# Nanobody mutations against a lipocalin-like protein

The target is a lipocalin-like domain-containing protein from Hyphomonas.

Target sequence: MGLNPNYAAVSGRQQVTGRWAITLPGEFNRREEEAGLCFWRPGLTIWLTAYGAEDGMTIEQRLARDRGNASPEATDMVESHEDGVGRLSYRLAETRADGVIVNGLYSYVHGEAGQVMVAAYFDSDTDLEAARKVSASITYTG

Starting nanobody, numbered sequentially along its chain: EVQLVESGGGVVQPGGSLRLSCVASRIDISGNPMAWYRQTPGNQRDWLATIPSKHPKAYADSVKGRFTVSRDNAKNTVYLQMNSLRPEDTALYYCRDLINQYWGQGTLVTVSS

Backbone model:
Amino acid sequence: MGLNPNYAAVSGRQQVTGRWAITLPGEFNRREEEAGLCFWRPGLTIWLTAYGAEDGMTIEQRLARDRGNASPEATDMVESHEDGVGRLSYRLAETRADGVIVNGLYSYVHGEAGQVMVAAYFDSDTDLEAARKVSASITYTG
Amino acid sequence: EVQLVESGGGVVQPGGSLRLSCVASRIDISGNPMAWYRQTPGNQRDWLATIPSKHPKAYADSVKGRFTVSRDNAKNTVYLQMNSLRPEDTALYYCRDLINQYWGQGTLVTVSS
């Protein structure tokens, strides 16, 4: 049980695309890809994608879009807009043919100059709590 | 052992359509978020589309409106429907399991007259 030695192992504060930062609660492998940034460890895979702000859309309008696009099967939906930061998160679950449940936590963080979407796939309640900590730690740095 | 096998590539004229398939064996991808990428010689693989289980699908701007990702979990298969193909869509196309980090071997698509 451990990280993949062929990829970097990182912990703590991590810069995402130069404008955003997150904090990892423990050690994860890290891989940067054109489509996004991946952090993973056994039981928890986290994908982050950062975007610039769309012209003419307020944070409230971006939150409404994300809420409106969410699957009707989403659960545990939480939304806030405080101190210039809009946040939306929710869970989705899928039962595989073999009966294993694939759990996802989807989080959106909106600031004046951009946004981050996080898709976290977790095995356990402990992994879910780690995913929530990562999402809550997202800060604009730039 | 674990395999993602893409198929359905070939030669097609501009404006044409192709449907790619990605079949998984010795790994259950039903319910997993899956993605399609493509690669031209000398370049990194470009992300095209992601199909999470119940979360909204996402597409790269370059293919939005022309490509559609879908899945058949009973067949352990993901599809990429490619319409209105252009010469710049010529590439090796890969599918990927975004949780387990497996890649397929690729299927070649050539768009030329």

All structures and binding outcomes here are predicted, not measured.

1. Is the mutant with S to P at position 30 predicted to be a stronger binder than the starting design? Result: Yes, stronger, and the mutation is kept. The serine hydrogen-bonds to the backbone of target A97, whereas the proline's backbone bonds to target R96. Binder N32 and N73 gain hydrogen bonds, although D28 loses one and K54 loses a salt bridge. Proline may help by stiffening CDR1.

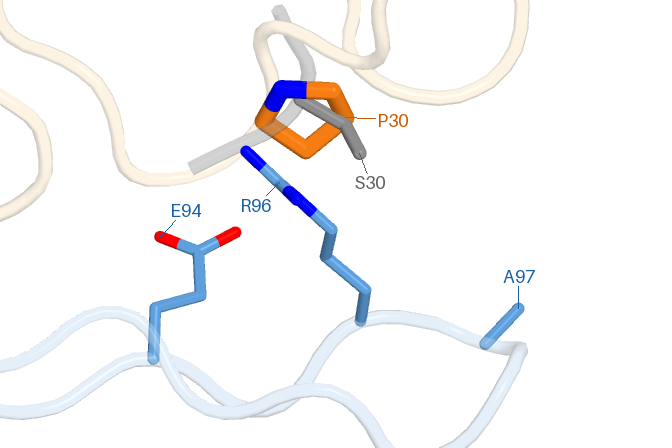
S to P at position 30, with the old side chain gray, the new one orange, and target E94, R96 and A97 blue. These views use one predicted model apiece and draw its polar contacts as dashes; the description keeps to bonds found in a majority of the models.

2. True or false: compared with the best design so far, P to N at position 56 changes predicted binding very little. Result: False; it improves, and the mutation is kept. In CDR2, proline rests against target N69. Asparagine instead hydrogen-bonds to target Y90 and Y108 and lies against Y106. An amide plausibly suits these tyrosine hydroxyls, though the pose also shifts, changing other contacts.

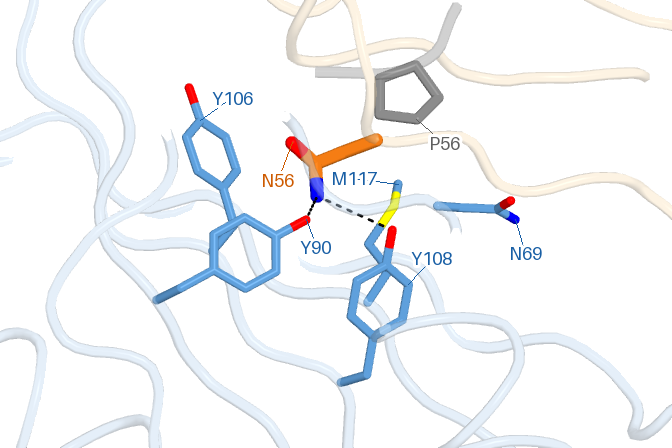
P to N at position 56, with target N69, Y90, Y106 and Y108.

3. Is it true that L to D at position 98 would leave predicted binding unaffected? Result: No, it drops sharply, so leucine stays. This CDR3 leucine nestles against target A35 and W47, and its backbone bonds to target R31. The mutant cannot be placed reliably, but a charge probably suits this nonpolar patch poorly.

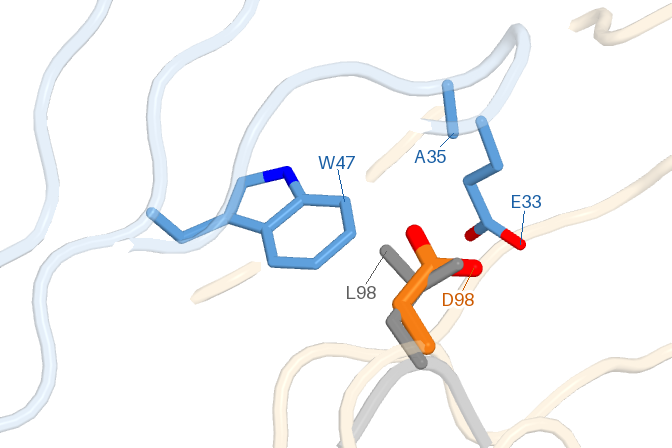
L to D at position 98, laid onto the earlier design's pose, with target E33, A35 and W47.

4. Does I to L at position 99 reduce the binder's predicted affinity? Result: No, it stays about the same, and isoleucine is retained. This CDR3 residue only grazes target R31, C38, T45 and W47. Leucine sits more closely against T45 and W47, and binder Y37 gains a hydrogen bond, yet the two similar side chains appear to serve equally well.

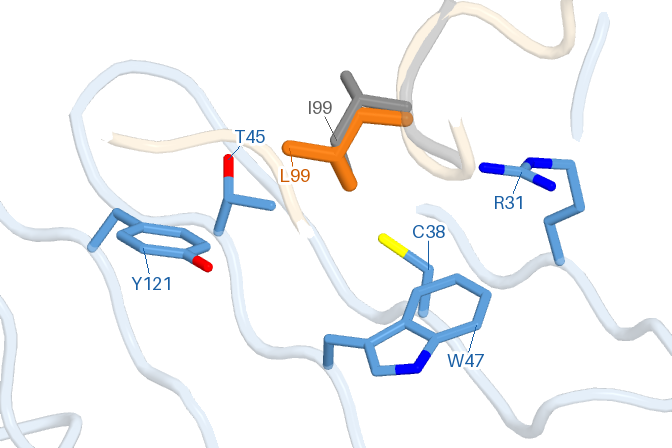
I to L at position 99, with target R31, C38, T45 and W47.

5. How should the mutant with R to K at position 96 rank against the best design so far in predicted binding? Result: Far below it, so arginine stays in CDR3. Both side chains form a salt bridge with target E33. Lysine even avoids a close like charge, target R31, while binder Y37 and Q101 gain hydrogen bonds. The contacts do not explain the loss.

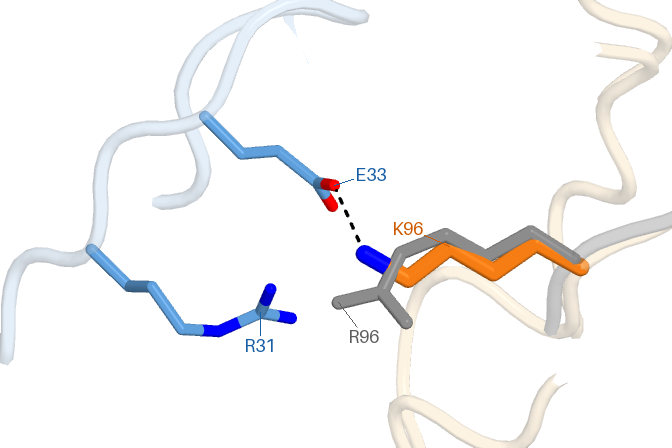
R to K at position 96, with target R31 and E33.

6. Is the mutant with G to R at position 31 expected to be a stronger binder? Result: No, it is predicted to be much weaker and is discarded. This CDR1 glycine lies just within reach of target E94, V102 and Y121. Arginine might seem a partner for E94, but no dependable complex emerges, perhaps because a long side chain has no room.

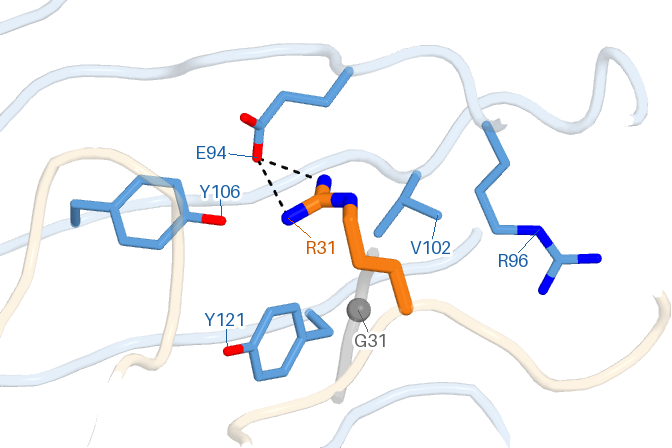
G to R at position 31, with target E94, R96, V102 and Y121.

7. True or false: S to V at position 53 makes little difference to modelled binding. Result: False; it deteriorates greatly, so serine stays. The serine, in CDR2, sits against target Y106. The mutant's placement is uncertain, so it is only an inference that valine is too bulky or too nonpolar for this spot.

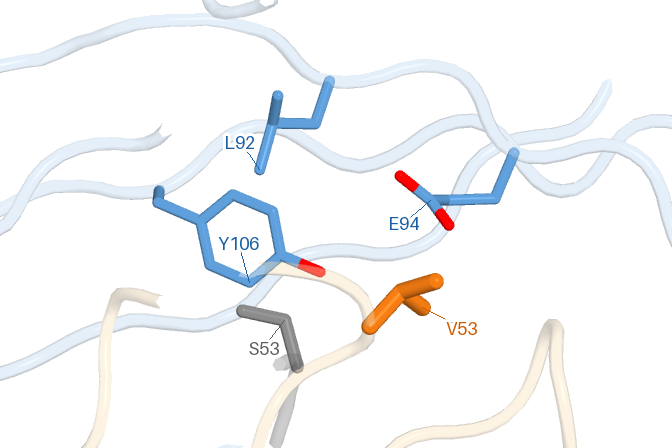
S to V at position 53, with target L92, E94 and Y106.

8. Would D to Y at position 28 leave computed binding unaffected? Result: No, it falls steeply, and aspartate is retained. This CDR1 residue lies against target R96, though also near the like charge of target D98. Tyrosine yields no trustworthy pose. Keeping a small acidic group beside the arginine may matter more than relieving that repulsion.

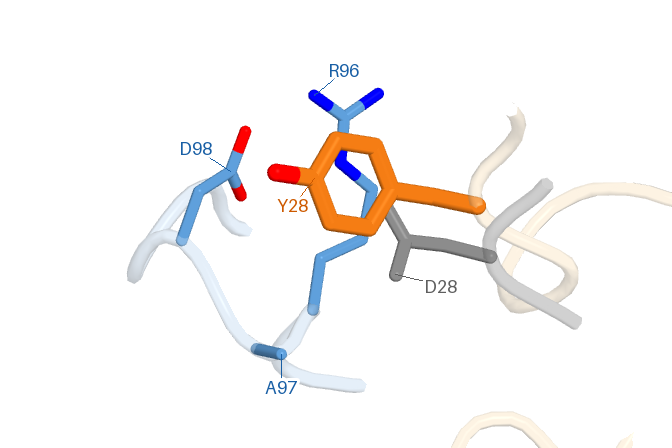
D to Y at position 28, with target R96, A97 and D98.

9. Does G to L at position 31 reduce predicted affinity? Result: Yes, greatly, so glycine stays. Its light contact with target E94, V102 and Y121 gives way to a complex that cannot be modelled with confidence. Since arginine and leucine both fare badly, the position probably needs glycine's small size or backbone freedom.

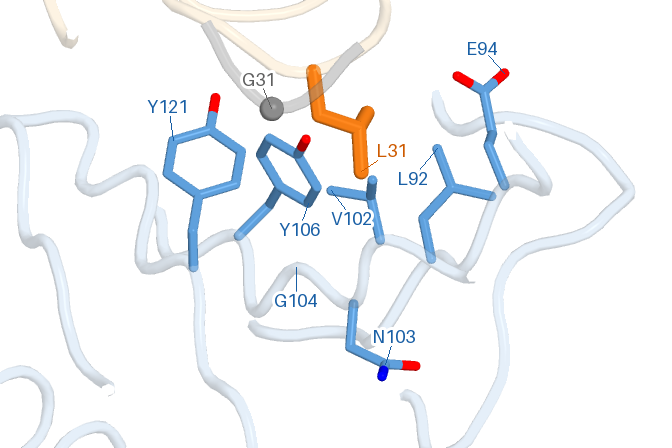
G to L at position 31, with target E94, V102, Y106 and Y121.

10. Where should the mutant with P to V at position 33 rank in predicted binding? Result: Above the best design so far, and it is carried forward. Both CDR1 side chains press against target W47 and Y121. With valine, the backbone of binder N32 bonds to target Y121, and binder K64 forms a salt bridge with target E54. Binder Y37 trades its contacts with target A35 for a hydrogen bond to E33. Valine may preserve the packing while letting the backbone adjust.

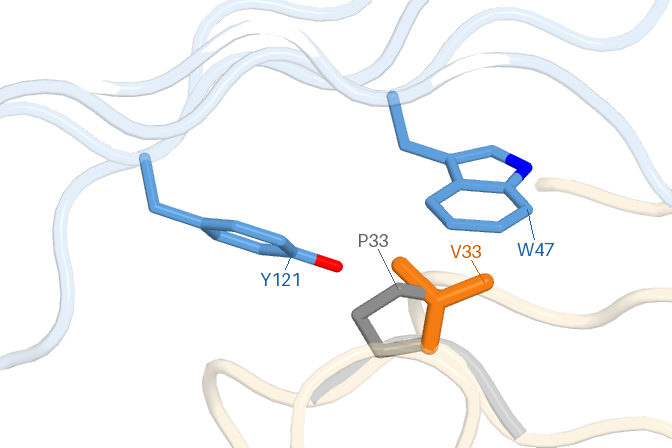
P to V at position 33, with target W47 and Y121.

11. Is the mutant with Q to E at position 101 a stronger binder in the predictions? Result: No, it is weaker, so glutamine stays. Both CDR3 residues hydrogen-bond to target Y7 and touch target R31, where glutamate adds a salt bridge. However, binder N32 and K64 lose hydrogen bonds to target Y121 and G52, respectively, which may outweigh the new charge pair.

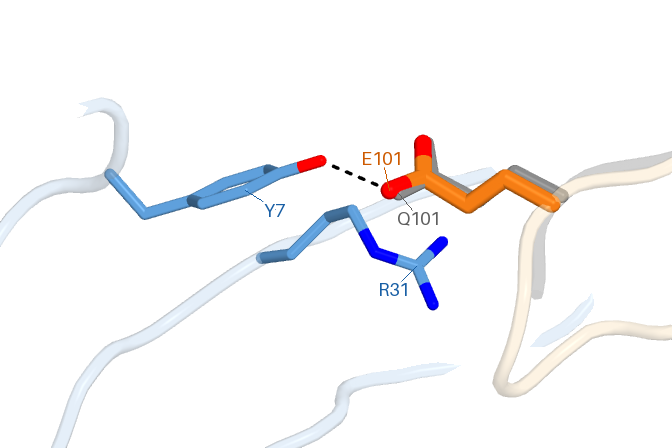
Q to E at position 101, with target Y7 and R31.

12. True or false: Q to D at position 101 changes predicted binding very little. Result: False; it deteriorates sharply, and the mutation is dropped. Aspartate loses glutamine's contacts with target Y7 and R31 and sits near the negative target E33. Binder Y37, W47 and K54 also lose contacts. Both acids do worse than the amide, and shorter reach may explain aspartate's larger penalty.

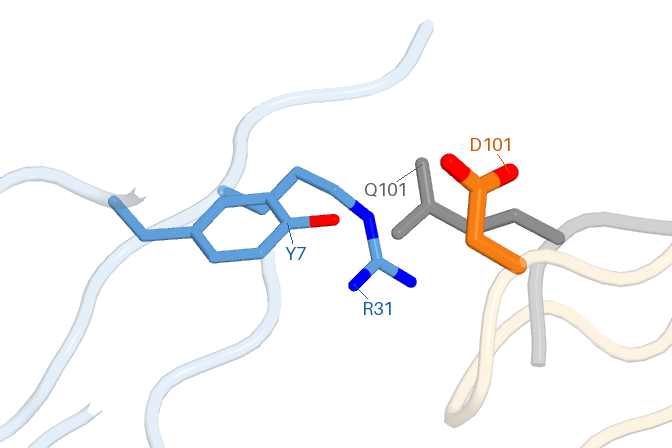
Q to D at position 101, with target Y7 and R31.

13. Is it true that L to M at position 98 would leave modelled binding unaffected? Result: No, it drops a long way, so leucine stays. Methionine keeps the backbone bond to target R31 and the contact with target W47, but loses target A35. Binder Y37, W47 and A58 lose contacts too. Together with the aspartate mutant, this suggests that leucine's branched shape matters as well as its nonpolar character.

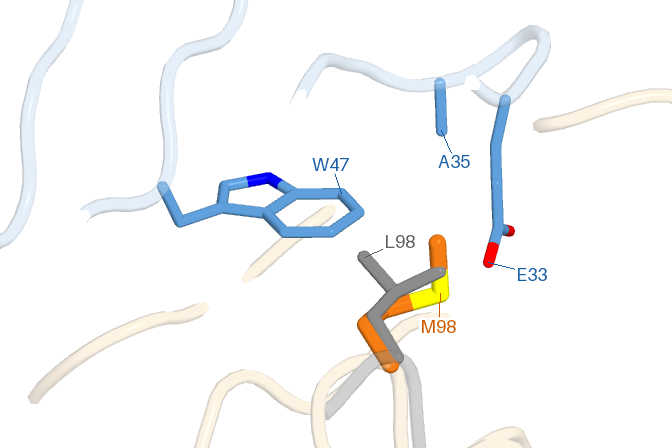
L to M at position 98, with target E33, A35 and W47.

14. Does P to R at position 52 reduce the expected affinity? Result: Yes, severely, and proline is retained. This CDR2 residue fits against target M117 and A119, with its backbone bonded to target Y121. The mutant finds no convincing placement, probably because a long, charged side chain cannot fit this nonpolar surface.

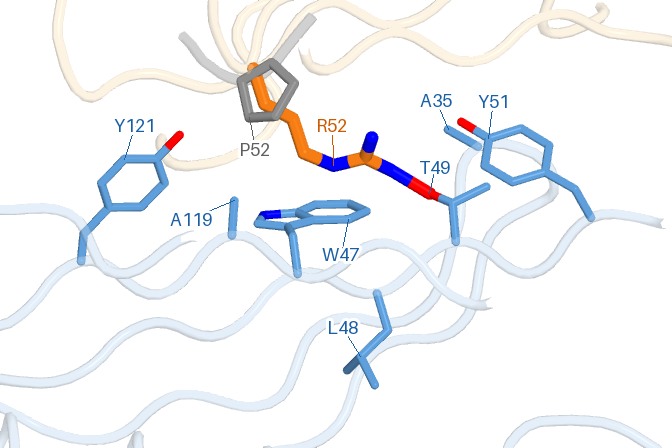
P to R at position 52, with target W47, T49, A119 and Y121.

15. How should the mutant with S to Y at position 53 rank against the best design so far in predicted binding? Result: Far below it, so serine stays. Tyrosine keeps the contact with target Y106, reaches L92 and hydrogen-bonds to Y90. But binder H55 and N56 change contacts, and binder N32 and K54 lose backbone bonds to target Y121 and E94, respectively. As with valine, extra bulk may disturb the loop's fit.

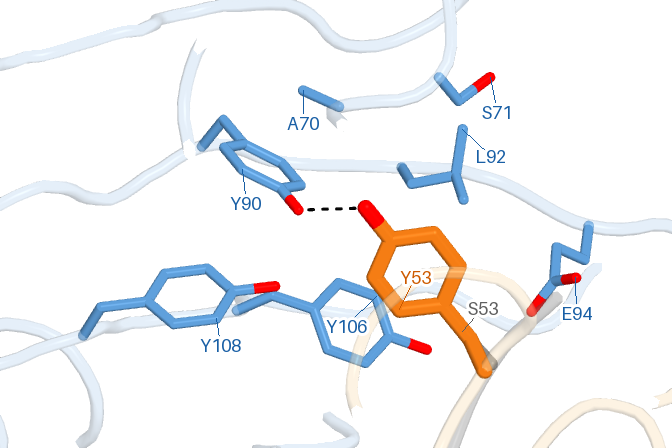
S to Y at position 53, with target Y90, L92, E94 and Y106.

The best design overall carries S to P at position 30, P to V at position 33 and P to N at position 56. Its predicted binding is far better than the starting design's, and its interface is modelled with confidence.

Final sequence: EVQLVESGGGVVQPGGSLRLSCVASRIDIPGNVMAWYRQTPGNQRDWLATIPSKHNKAYADSVKGRFTVSRDNAKNTVYLQMNSLRPEDTALYYCRDLINQYWGQGTLVTVSS

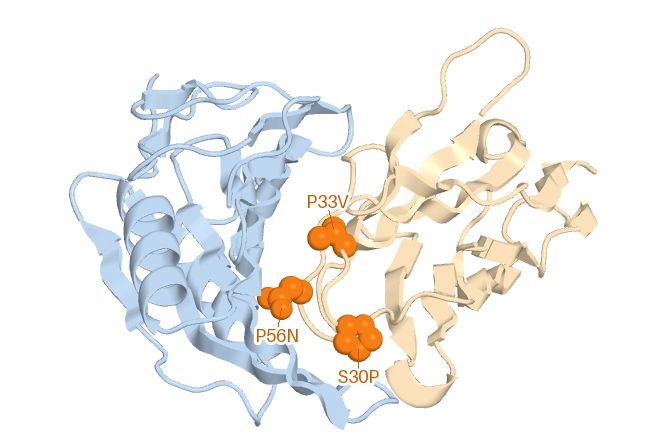
The final complex, with the target pale blue, the binder pale orange and the side chains that differ from the start as orange spheres.

Against this target, the predictions favor closely fitting nonpolar side chains: binder V33 on target W47 and Y121, P52 on target M117 and A119, and L98 on target A35 and W47. They also favor binder P30 and D28 beside target R96. Among polar contacts, they favor an amide at binder position 56 for target Y90 and Y108, arginine at 96 for target E33, and glutamine at 101 for target Y7 and R31. Binder position 99 accepts isoleucine or leucine.

The predictions argue against added bulk at binder positions 28, 31, 52 and 53, acids at 98 and 101, and even the conservative choices of lysine at 96 and methionine at 98.